User: The target is the KorC repressor protein from Halopseudomonas xinjiangensis: MEIPPPYTPKQAYVPTVSLLPYDGGWQAPDREAVRAVLTKAKLDPRLASDFLGVSRKEVNRWTTGEGDVPFACWALLCWRAGVGFTEVWW
The starting binder is a nanobody, numbered sequentially along its chain: EVQLVESGGGLVRAGGSLRLSCAASLRSSNIMILPAGWFRQDPGKEREFVAAIRMKSDRTSYPDSVKGRFTISKDNARNAVYLQMNNLKPEDTAVYYCAVKVYDKYYDSINDYWGQGTQVTVSS

The predicted pose of the binder on its target:
């Protein structure tokens, strides 16, 4: 009894698990989600490095998948892009 | 996907203690409980947050109204969550609800699930 996939995203895909609070089960997104959020935030790697206070090398590692974006950086990128995090109860 | 069964409510005198239990039944290996918690509600009022435990880290959160008197805990082997309520006051009288927030990785979705509630009545 196979069920067809119900999900049809309307915009750039950002995994829901990457929008959890850090202590609520957060997992770093893949490079495609990082690129999508950067595009939505209107940041290239240089502008992102200035915005976050990190090196361009670090931003490029995230966009190529060579390293995971840290939670705090991801949260700021999502905030800049207008991507909301999951609400907590507390 | 998730069924919650609460127990342990009842009538108790002020200053007494009660322990609420919540057993969770998960129907899929694709789902994960993120936090589990307890809420309470008086008739005609909004639900009030009472306690939460993050299932992975064991960190807990309480509002000031119950801090120091209530303790949330879990038993992973039984898929159960408990609320120990000490030094109960008449203002703690409410229907208490167990809740879980669940991530389903197959659908990439987060949903809250609630129990049916158990009445706690604290008499003077």
């Amino acid at each position: 009894m196979e069920i067809p996939p119900p999900y049809t995203p309307k915009q750039a895909y950002v995994p829901t698990v990457s929008l959890l609070p850090y202590d609520g089960g957060w997992q770093a997104p893949d490079r495609e989600a990082v690129r999508a959020v950067l595009t939505k935030a209107k940041l290239d790697p240089r502008l992102a490095s200035d915005f976050l206070g990190v090196s361009r090398k670090e931003v490029n590692r995230w966009t190529t998948g060579e390293g995971d974006v840290p939670f705090a950086c991801w949260a700021l990128l999502c905030w800049r892009a207008g991507v909301g995090f999951t609400e907590v109860w507390w | 996907e998730v069924q919650l069964v609460e127990s342990g409510g009842g009538l108790v005198r002020a200053g007494g203690s009660l322990r609420l239990s919540c057993a969770a039944s998960l129907r899929s290996s694709n789902i994960m409980i993120l936090p589990a918690g307890w809420f309470r509600q008086d008739p005609g009022k909004e639900r009030e947050f009472v306690a939460a435990i993050r299932m992975k880290s064991d960190r807990t959160s309480y509002p000031d109204s119950v801090k120091g008197r209530f303790t949330i805990s879990k038993d992973n082997a039984r898929n159960a969550v408990y609320l120990q309520m000490n030094n109960l006051k008449p203002e703690d009288t409410a229907v208490y609800y167990c809740a879980v927030k669940v991530y389903d990785k197959y659908y990439d979705s987060i949903n809250d699930y609630w129990g049916q509630g158990t009445q706690v009545t604290v008499s003077s």
Where do they meet?

Advisor: Mostly on target loops. The binder's Pro35, Phe39, Phe49 and Lys101, among others, gather around target Trp89 and Trp90. Binder Arg54 and Arg59 form salt bridges with target Asp23, while CDR3 reaches target Thr16 and Val17, both helical. All structures and binding effects here are computed, not measured.

User: Is mutating the binder's Ile110 to Tyr predicted to be an improvement?

Advisor: No, it is roughly equal, so Ile stays. This CDR3 residue rests against target Thr16 and Leu20. The larger Tyr keeps Leu20 but trades Thr16 for Thr86, and binder Asp112 loses its hydrogen bond to target Trp89. There seems to be room for a ring, but no net benefit.

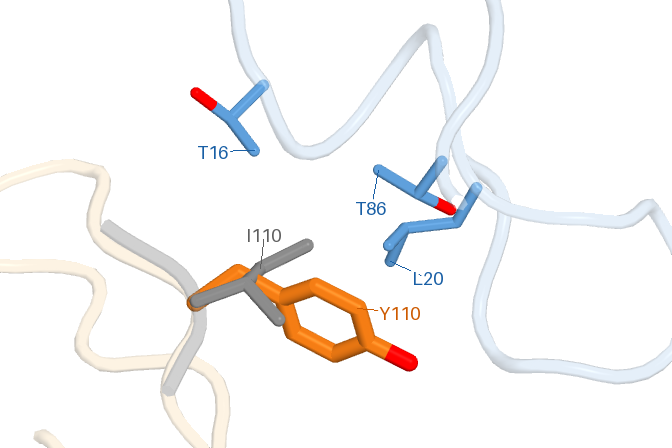
Ile110 to Tyr beside target Thr16, Leu20 and Thr86, with the old side chain gray, the new one orange and target residues blue. Only one of the repeated predictions is pictured each time, with dashes for its possible hydrogen bonds; some don't hold up in repeat predictions, and the text doesn't count them.

User: What's the predicted verdict on Ala99 to Ser with Asp108 to Ser?

Advisor: Unfavorable: weaker binding, and both are dropped. In CDR3, Ala99 lies against target Trp89, whereas Ser99 only grazes Trp90. Ser108 keeps Asp108's hydrogen bonds to target Thr16, but loses the one to Tyr13 and the contact with Pro15. The binder shifts, and its Asp112 no longer bonds to target Trp89. Either mutation could be responsible.

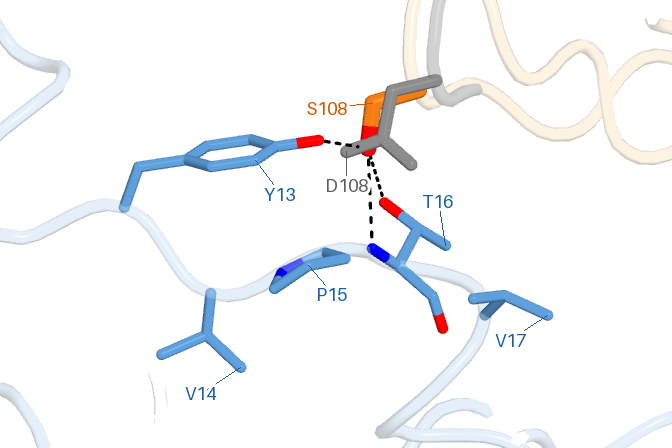
Asp108 to Ser beside target Tyr13, Pro15 and Thr16.

User: Is predicted binding preserved with Ala36 to Leu and Asn111 to Ile?

Advisor: Preserved and improved, making this the best design so far. Position 36 in CDR1 only brushes target Trp89 before and after, and position 111 in CDR3 has no lasting target contact either way. Binder Met32 gains a contact with target Gln27. The bulkier nonpolar side chains may steady the binder's loops, but the contacts explain little, and neither mutation can be credited alone.

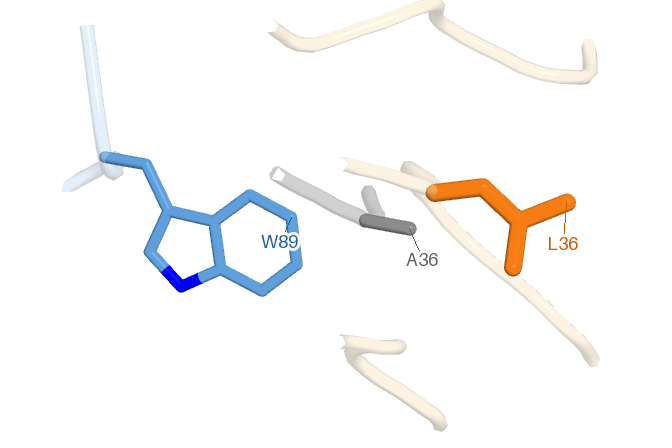
Ala36 to Leu near target Trp89.

User: Evaluate Tyr103 to Phe: is it modelled as a better, worse or equivalent binder?

Advisor: Worse, so Tyr stays. Both rings sit against target Thr16 and Val17, but other contacts disappear: binder Met32 with target Gln27, binder Asp108 with target Pro15, and binder Asp112 with target Trp89. Only a hydroxyl is removed, so that group may help position CDR3.

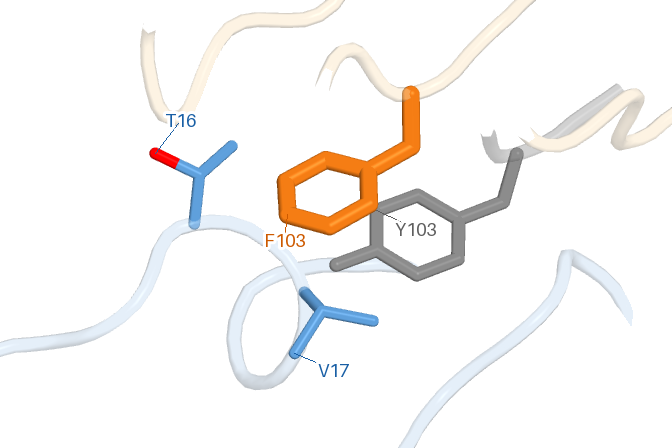
Tyr103 to Phe beside target Thr16 and Val17.

User: With Gly37 to Phe and Lys101 to Phe, is the binder expected to become less sticky?

Advisor: Yes, far less, and neither is kept. Gly37 in CDR1 skims target Trp89, and Lys101 in CDR3 lies against it. The variant cannot be placed reliably on the target, so its contacts are unknown. The added rings might crowd the tryptophan, or the lysine's charge might be missed.

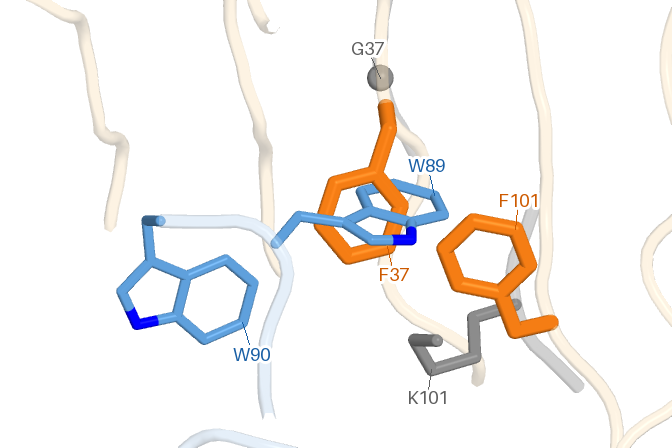
Gly37 to Phe and Lys101 to Phe, overlaid on the earlier pose beside target Trp89 and Trp90.

User: Is Tyr107 to Phe a predicted improvement on the best design so far?

Advisor: No, it is about level, and Tyr remains. This CDR3 tyrosine just reaches target Ile3, Pro4 and Pro6, while Phe makes no persistent contact. Its hydroxyl appears dispensable. The contact between binder Met32 and target Gln27 also goes, suggesting that it matters little.

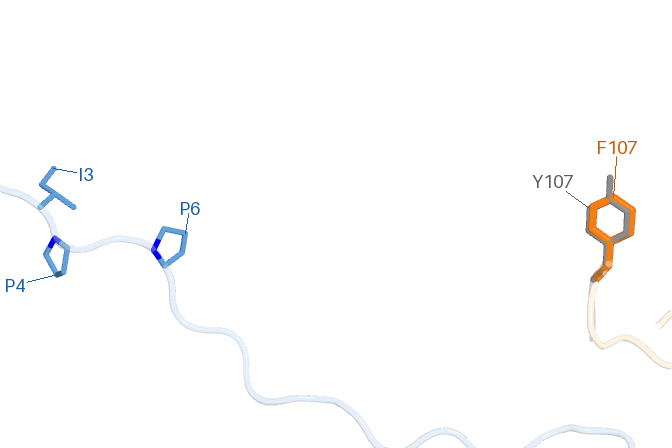
Tyr107 to Phe near target Ile3, Pro4 and Pro6.

User: What's the computed verdict on Val100 to Leu?

Advisor: Indifferent: no real change, so Val stays. Either side chain at this CDR3 position only grazes target Trp89, so the extra carbon probably adds little useful surface. Binder Met32 and Asp112 stop resting on target Gln27 and Trp89, respectively, at no clear cost.

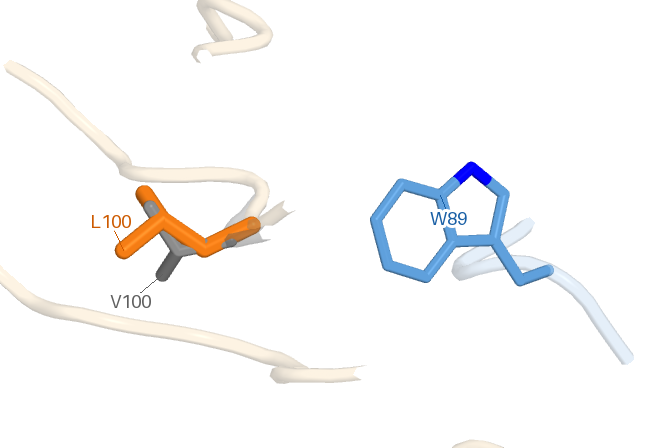
Val100 to Leu near target Trp89, with the old binder overlaid on the new pose.

User: Is modelled binding preserved with Asp112 to Tyr?

Advisor: No, it is greatly reduced, and Asp stays. Asp112 in CDR3 touches and hydrogen-bonds to target Trp89, while Tyr holds no steady contact. The binder moves: its Met55 and Lys56 reach the target loop from Tyr22 to Gly25, but its Leu34 leaves target Leu20 and its Pro35 leaves both tryptophans. A compact carboxylate probably suits the indole NH better than a bulky ring does.

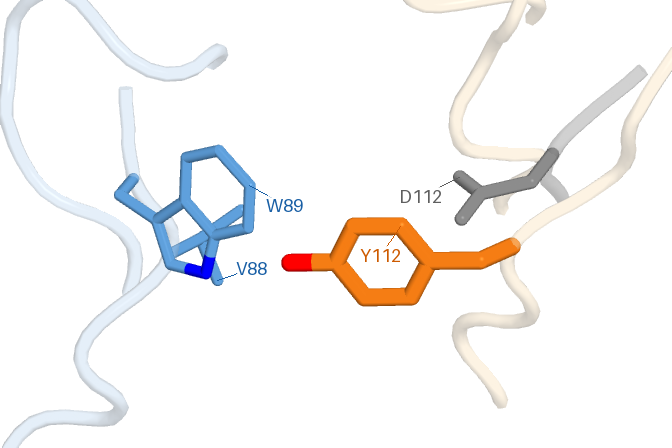
Asp112 to Tyr near target Val88 and Trp89.

User: Is Tyr106 to Asp predicted to be better, worse or equivalent?

Advisor: Equivalent, so it is not adopted. Tyr106 in CDR3 has only a glancing contact with target Pro6, and Asp makes no lasting one. Tolerating a swap from ring to charge suggests that this position lies outside the working interface.

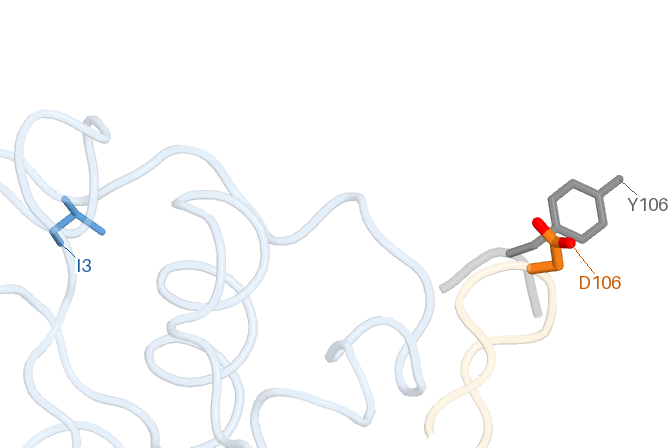
Tyr106 to Asp near target Ile3.

User: Do Leu36 to Ile and Ile110 to Leu make the binder less sticky in the predictions?

Advisor: No, it is about equally sticky, and neither is carried forward. Position 36 still skims target Trp89, and position 110 still meets target Thr16, Leu20 and Thr86, though binder Met32 leaves target Gln27. Both swaps preserve size and nonpolar character, which may be enough here.

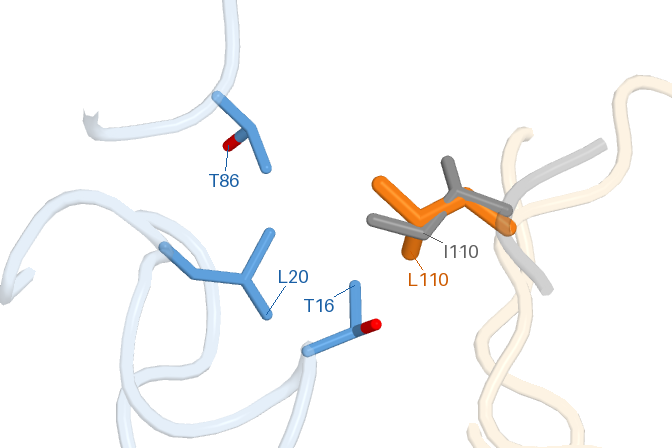
Ile110 to Leu beside target Thr16, Leu20 and Thr86.

User: Is Leu34 to Ile expected to improve on the best design so far?

Advisor: No, it is a step backward, so Leu stays. Leu34 in CDR1 nestles against target Leu20, but Ile only brushes Leu20, Gly24 and Gly25. Binder Met55 and Lys56 gain contacts with the target's Tyr22 to Gly25 stretch, while binder Pro35 loses both tryptophans and binder Phe49 loses target Trp89. Branching closer to the backbone may spoil the fit of this loop.

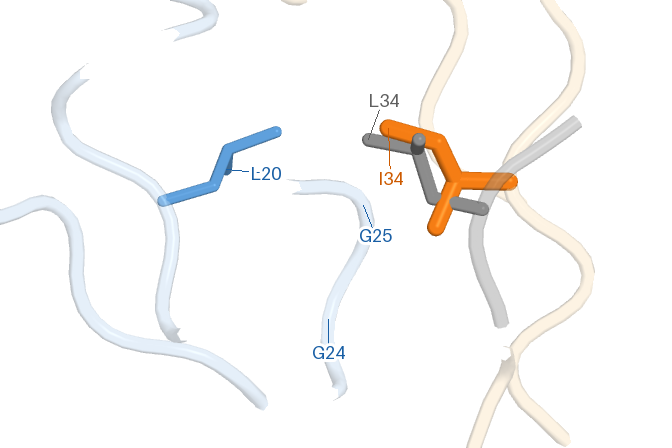
Leu34 to Ile near target Leu20, Gly24 and Gly25.

User: What's the predicted verdict on Tyr106 to Gly?

Advisor: Indifferent, and Tyr is retained. Removing the side chain loses only its faint touch on target Pro6. Together with the Asp variant, this suggests that the ring contributes little.

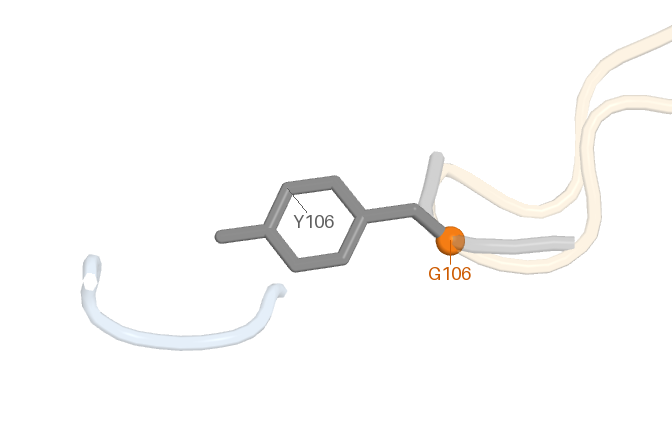
Tyr106 to Gly, with the old binder overlaid on the new pose and no target residue close enough to draw.

User: Is computed binding preserved with Arg54 to Phe?

Advisor: No, it is reduced, so Arg stays. Arg54 in CDR2 forms a salt bridge with target Asp23 and leans on Trp90. Phe touches target Asp23, Gly24, Val88 and Trp90, and binder Ser57 reaches Asp23 too. However, the salt bridge goes and binder Asp112 loses its hold on target Trp89. The ring's broader contact apparently fails to compensate.

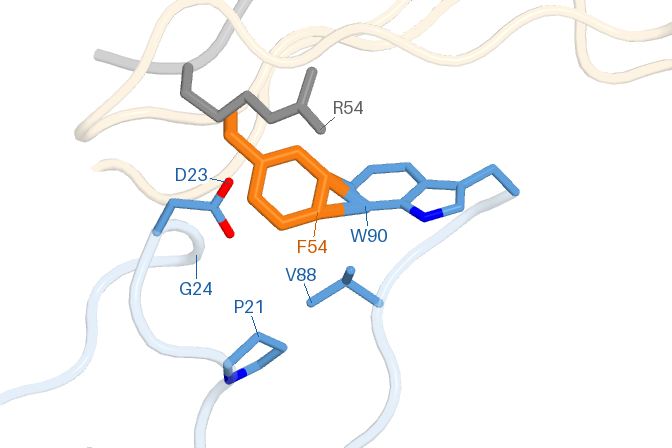
Arg54 to Phe among target Asp23, Gly24, Val88 and Trp90.

User: Evaluate Arg54 to Asn: better, worse or equivalent in the model?

Advisor: Much worse, and it is discarded. Asn still touches target Trp90 and replaces the salt bridge with a hydrogen bond to the backbone of Asp23. Binder Asp112 again loses target Trp89, and binder Met32 loses target Gln27. A short polar side chain seems to offer neither charge pairing nor enough nonpolar surface.

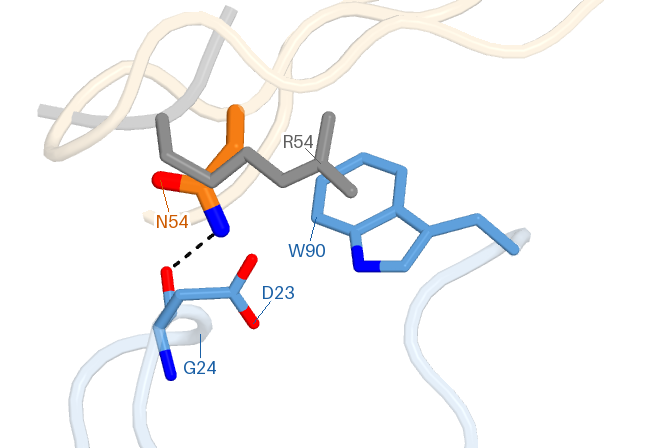
Arg54 to Asn beside target Asp23, Gly24 and Trp90.

User: With Lys101 to Met, is the binder predicted to become less sticky?

Advisor: Yes, much less, so Lys stays. Lys101 lies along target Trp89, but with Met no dependable binding arrangement emerges. Met is similarly long and flexible, so the missing positive charge is a plausible cause, perhaps through attraction to the aromatic ring. Changing this position alone is enough for a large predicted loss, though Gly37 to Phe remains untested by itself.

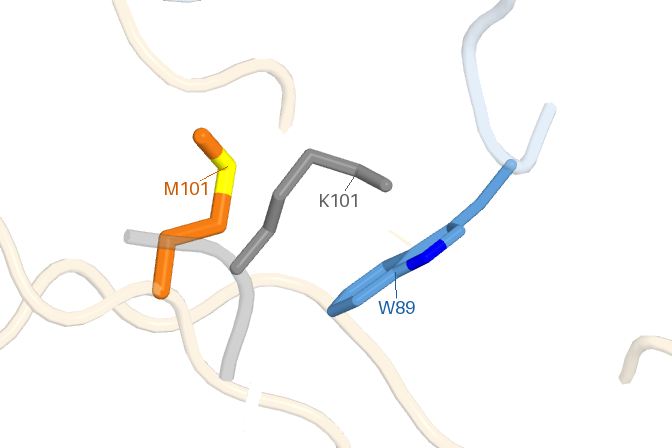
Lys101 to Met, overlaid on the earlier pose beside target Trp89.

User: Is Arg54 to Leu a predicted improvement?

Advisor: Yes, and it becomes the best design so far. Leu gives up the salt bridge and the contact with target Trp90, settling against Asp23, Val88 and Trp89 as the pose shifts. Binder Pro35 gains target Val88, binder Phe39 moves from target Trp89 to Trp90, and binder Phe49 leaves Trp89. Binder Met32 trades target Gln27 for Gly25. Given the Phe and Asn results, a moderately sized nonpolar side chain seems to allow a fit worth more than the salt bridge.

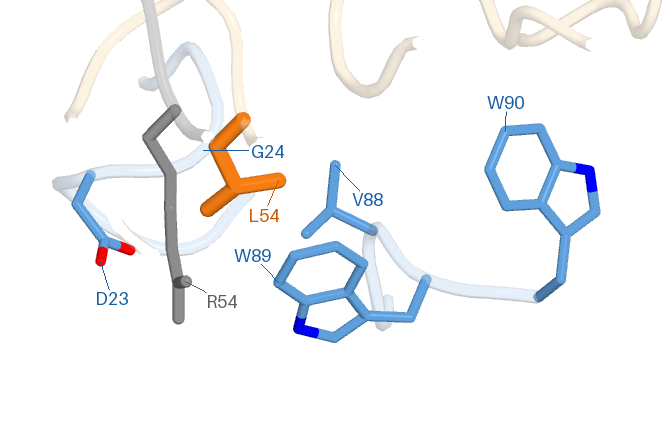
Arg54 to Leu among target Asp23, Val88, Trp89 and Trp90.

User: What's the modelled verdict on Leu54 to Tyr?

Advisor: Unfavorable: weaker binding, so Leu stays. Tyr keeps the contacts with target Asp23, Val88 and Trp89, adds Gly24 and hydrogen-bonds to Trp89. Binder Lys101 also gains target Val88. These additions don't explain the decline; as with Phe, a rigid ring may fit this spot less comfortably.

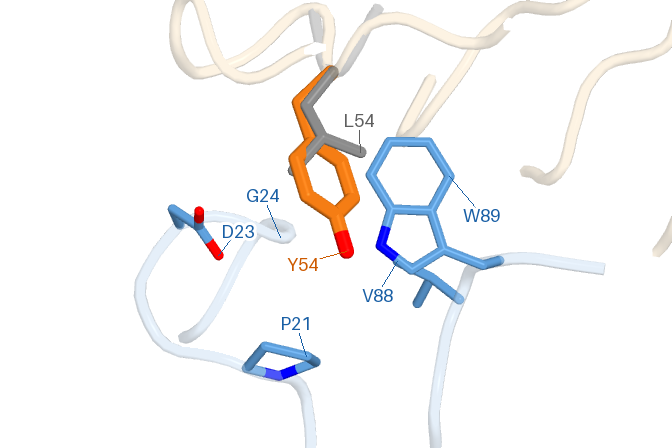
Leu54 to Tyr among target Asp23, Gly24, Val88 and Trp89.

User: Is predicted binding preserved with Asp108 to Thr?

Advisor: No, it falls sharply, and Asp stays. Asp108 rests on target Pro15 and Thr16, hydrogen-bonding to Thr16 through both side chain and backbone. Thr holds none of these contacts, although binder Met32 regains target Gln27. The earlier Ser kept its bonds to target Thr16, so Thr's branched shape may be a problem alongside the lost carboxylate.

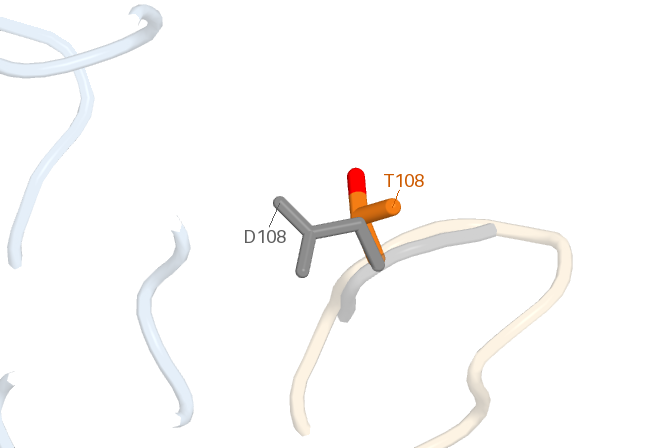
Asp108 to Thr, with the old binder overlaid on the new pose and no target residue close enough to draw.

User: Which design comes out best overall?

Advisor: The one carrying Ala36 to Leu, Asn111 to Ile and Arg54 to Leu. It is predicted to bind far better than the starting nanobody, with a confidently modelled interface.
Its sequence is: EVQLVESGGGLVRAGGSLRLSCAASLRSSNIMILPLGWFRQDPGKEREFVAAILMKSDRTSYPDSVKGRFTISKDNARNAVYLQMNNLKPEDTAVYYCAVKVYDKYYDSIIDYWGQGTQVTVSS

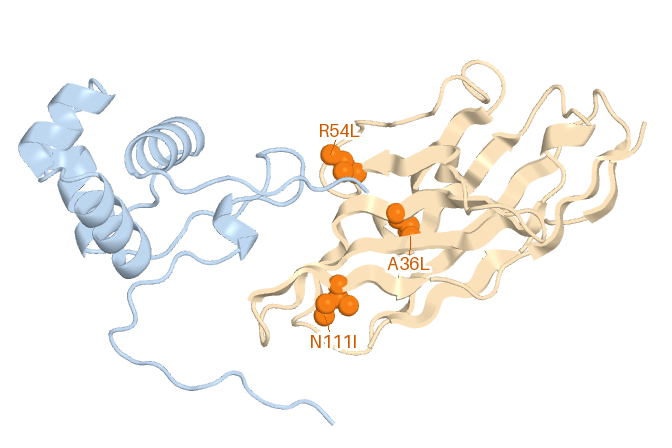
The final complex, with the target pale blue, the binder pale orange and the side chains that differ from the start as orange spheres.

User: What does this target want from a binder?

Advisor: The predictions favor a close fit around target Val88, Trp89 and Trp90. Binder Pro35, Phe39 and Leu54 supply nonpolar surface there, Lys101 lies against both tryptophans, and Asp112 hydrogen-bonds to Trp90 in the final pose. On either side, binder Leu34 covers target Leu20, binder Arg59 pairs with target Asp23, binder Asp108 anchors target Thr16, and binder Tyr103 meets target Val17.

They favor keeping Leu at binder positions 34 and 54, Lys at 101, Tyr at 103 and Asp at 108 and 112, with Leu36 and Ile111 supported as a pair. Positions 100, 106, 107 and 110 tolerate the changes tried, without gain. The changes to avoid are rings or a short polar side chain at 54, a ring at 112, branching near the backbone at 34 or 108, and loss of the charge at 101.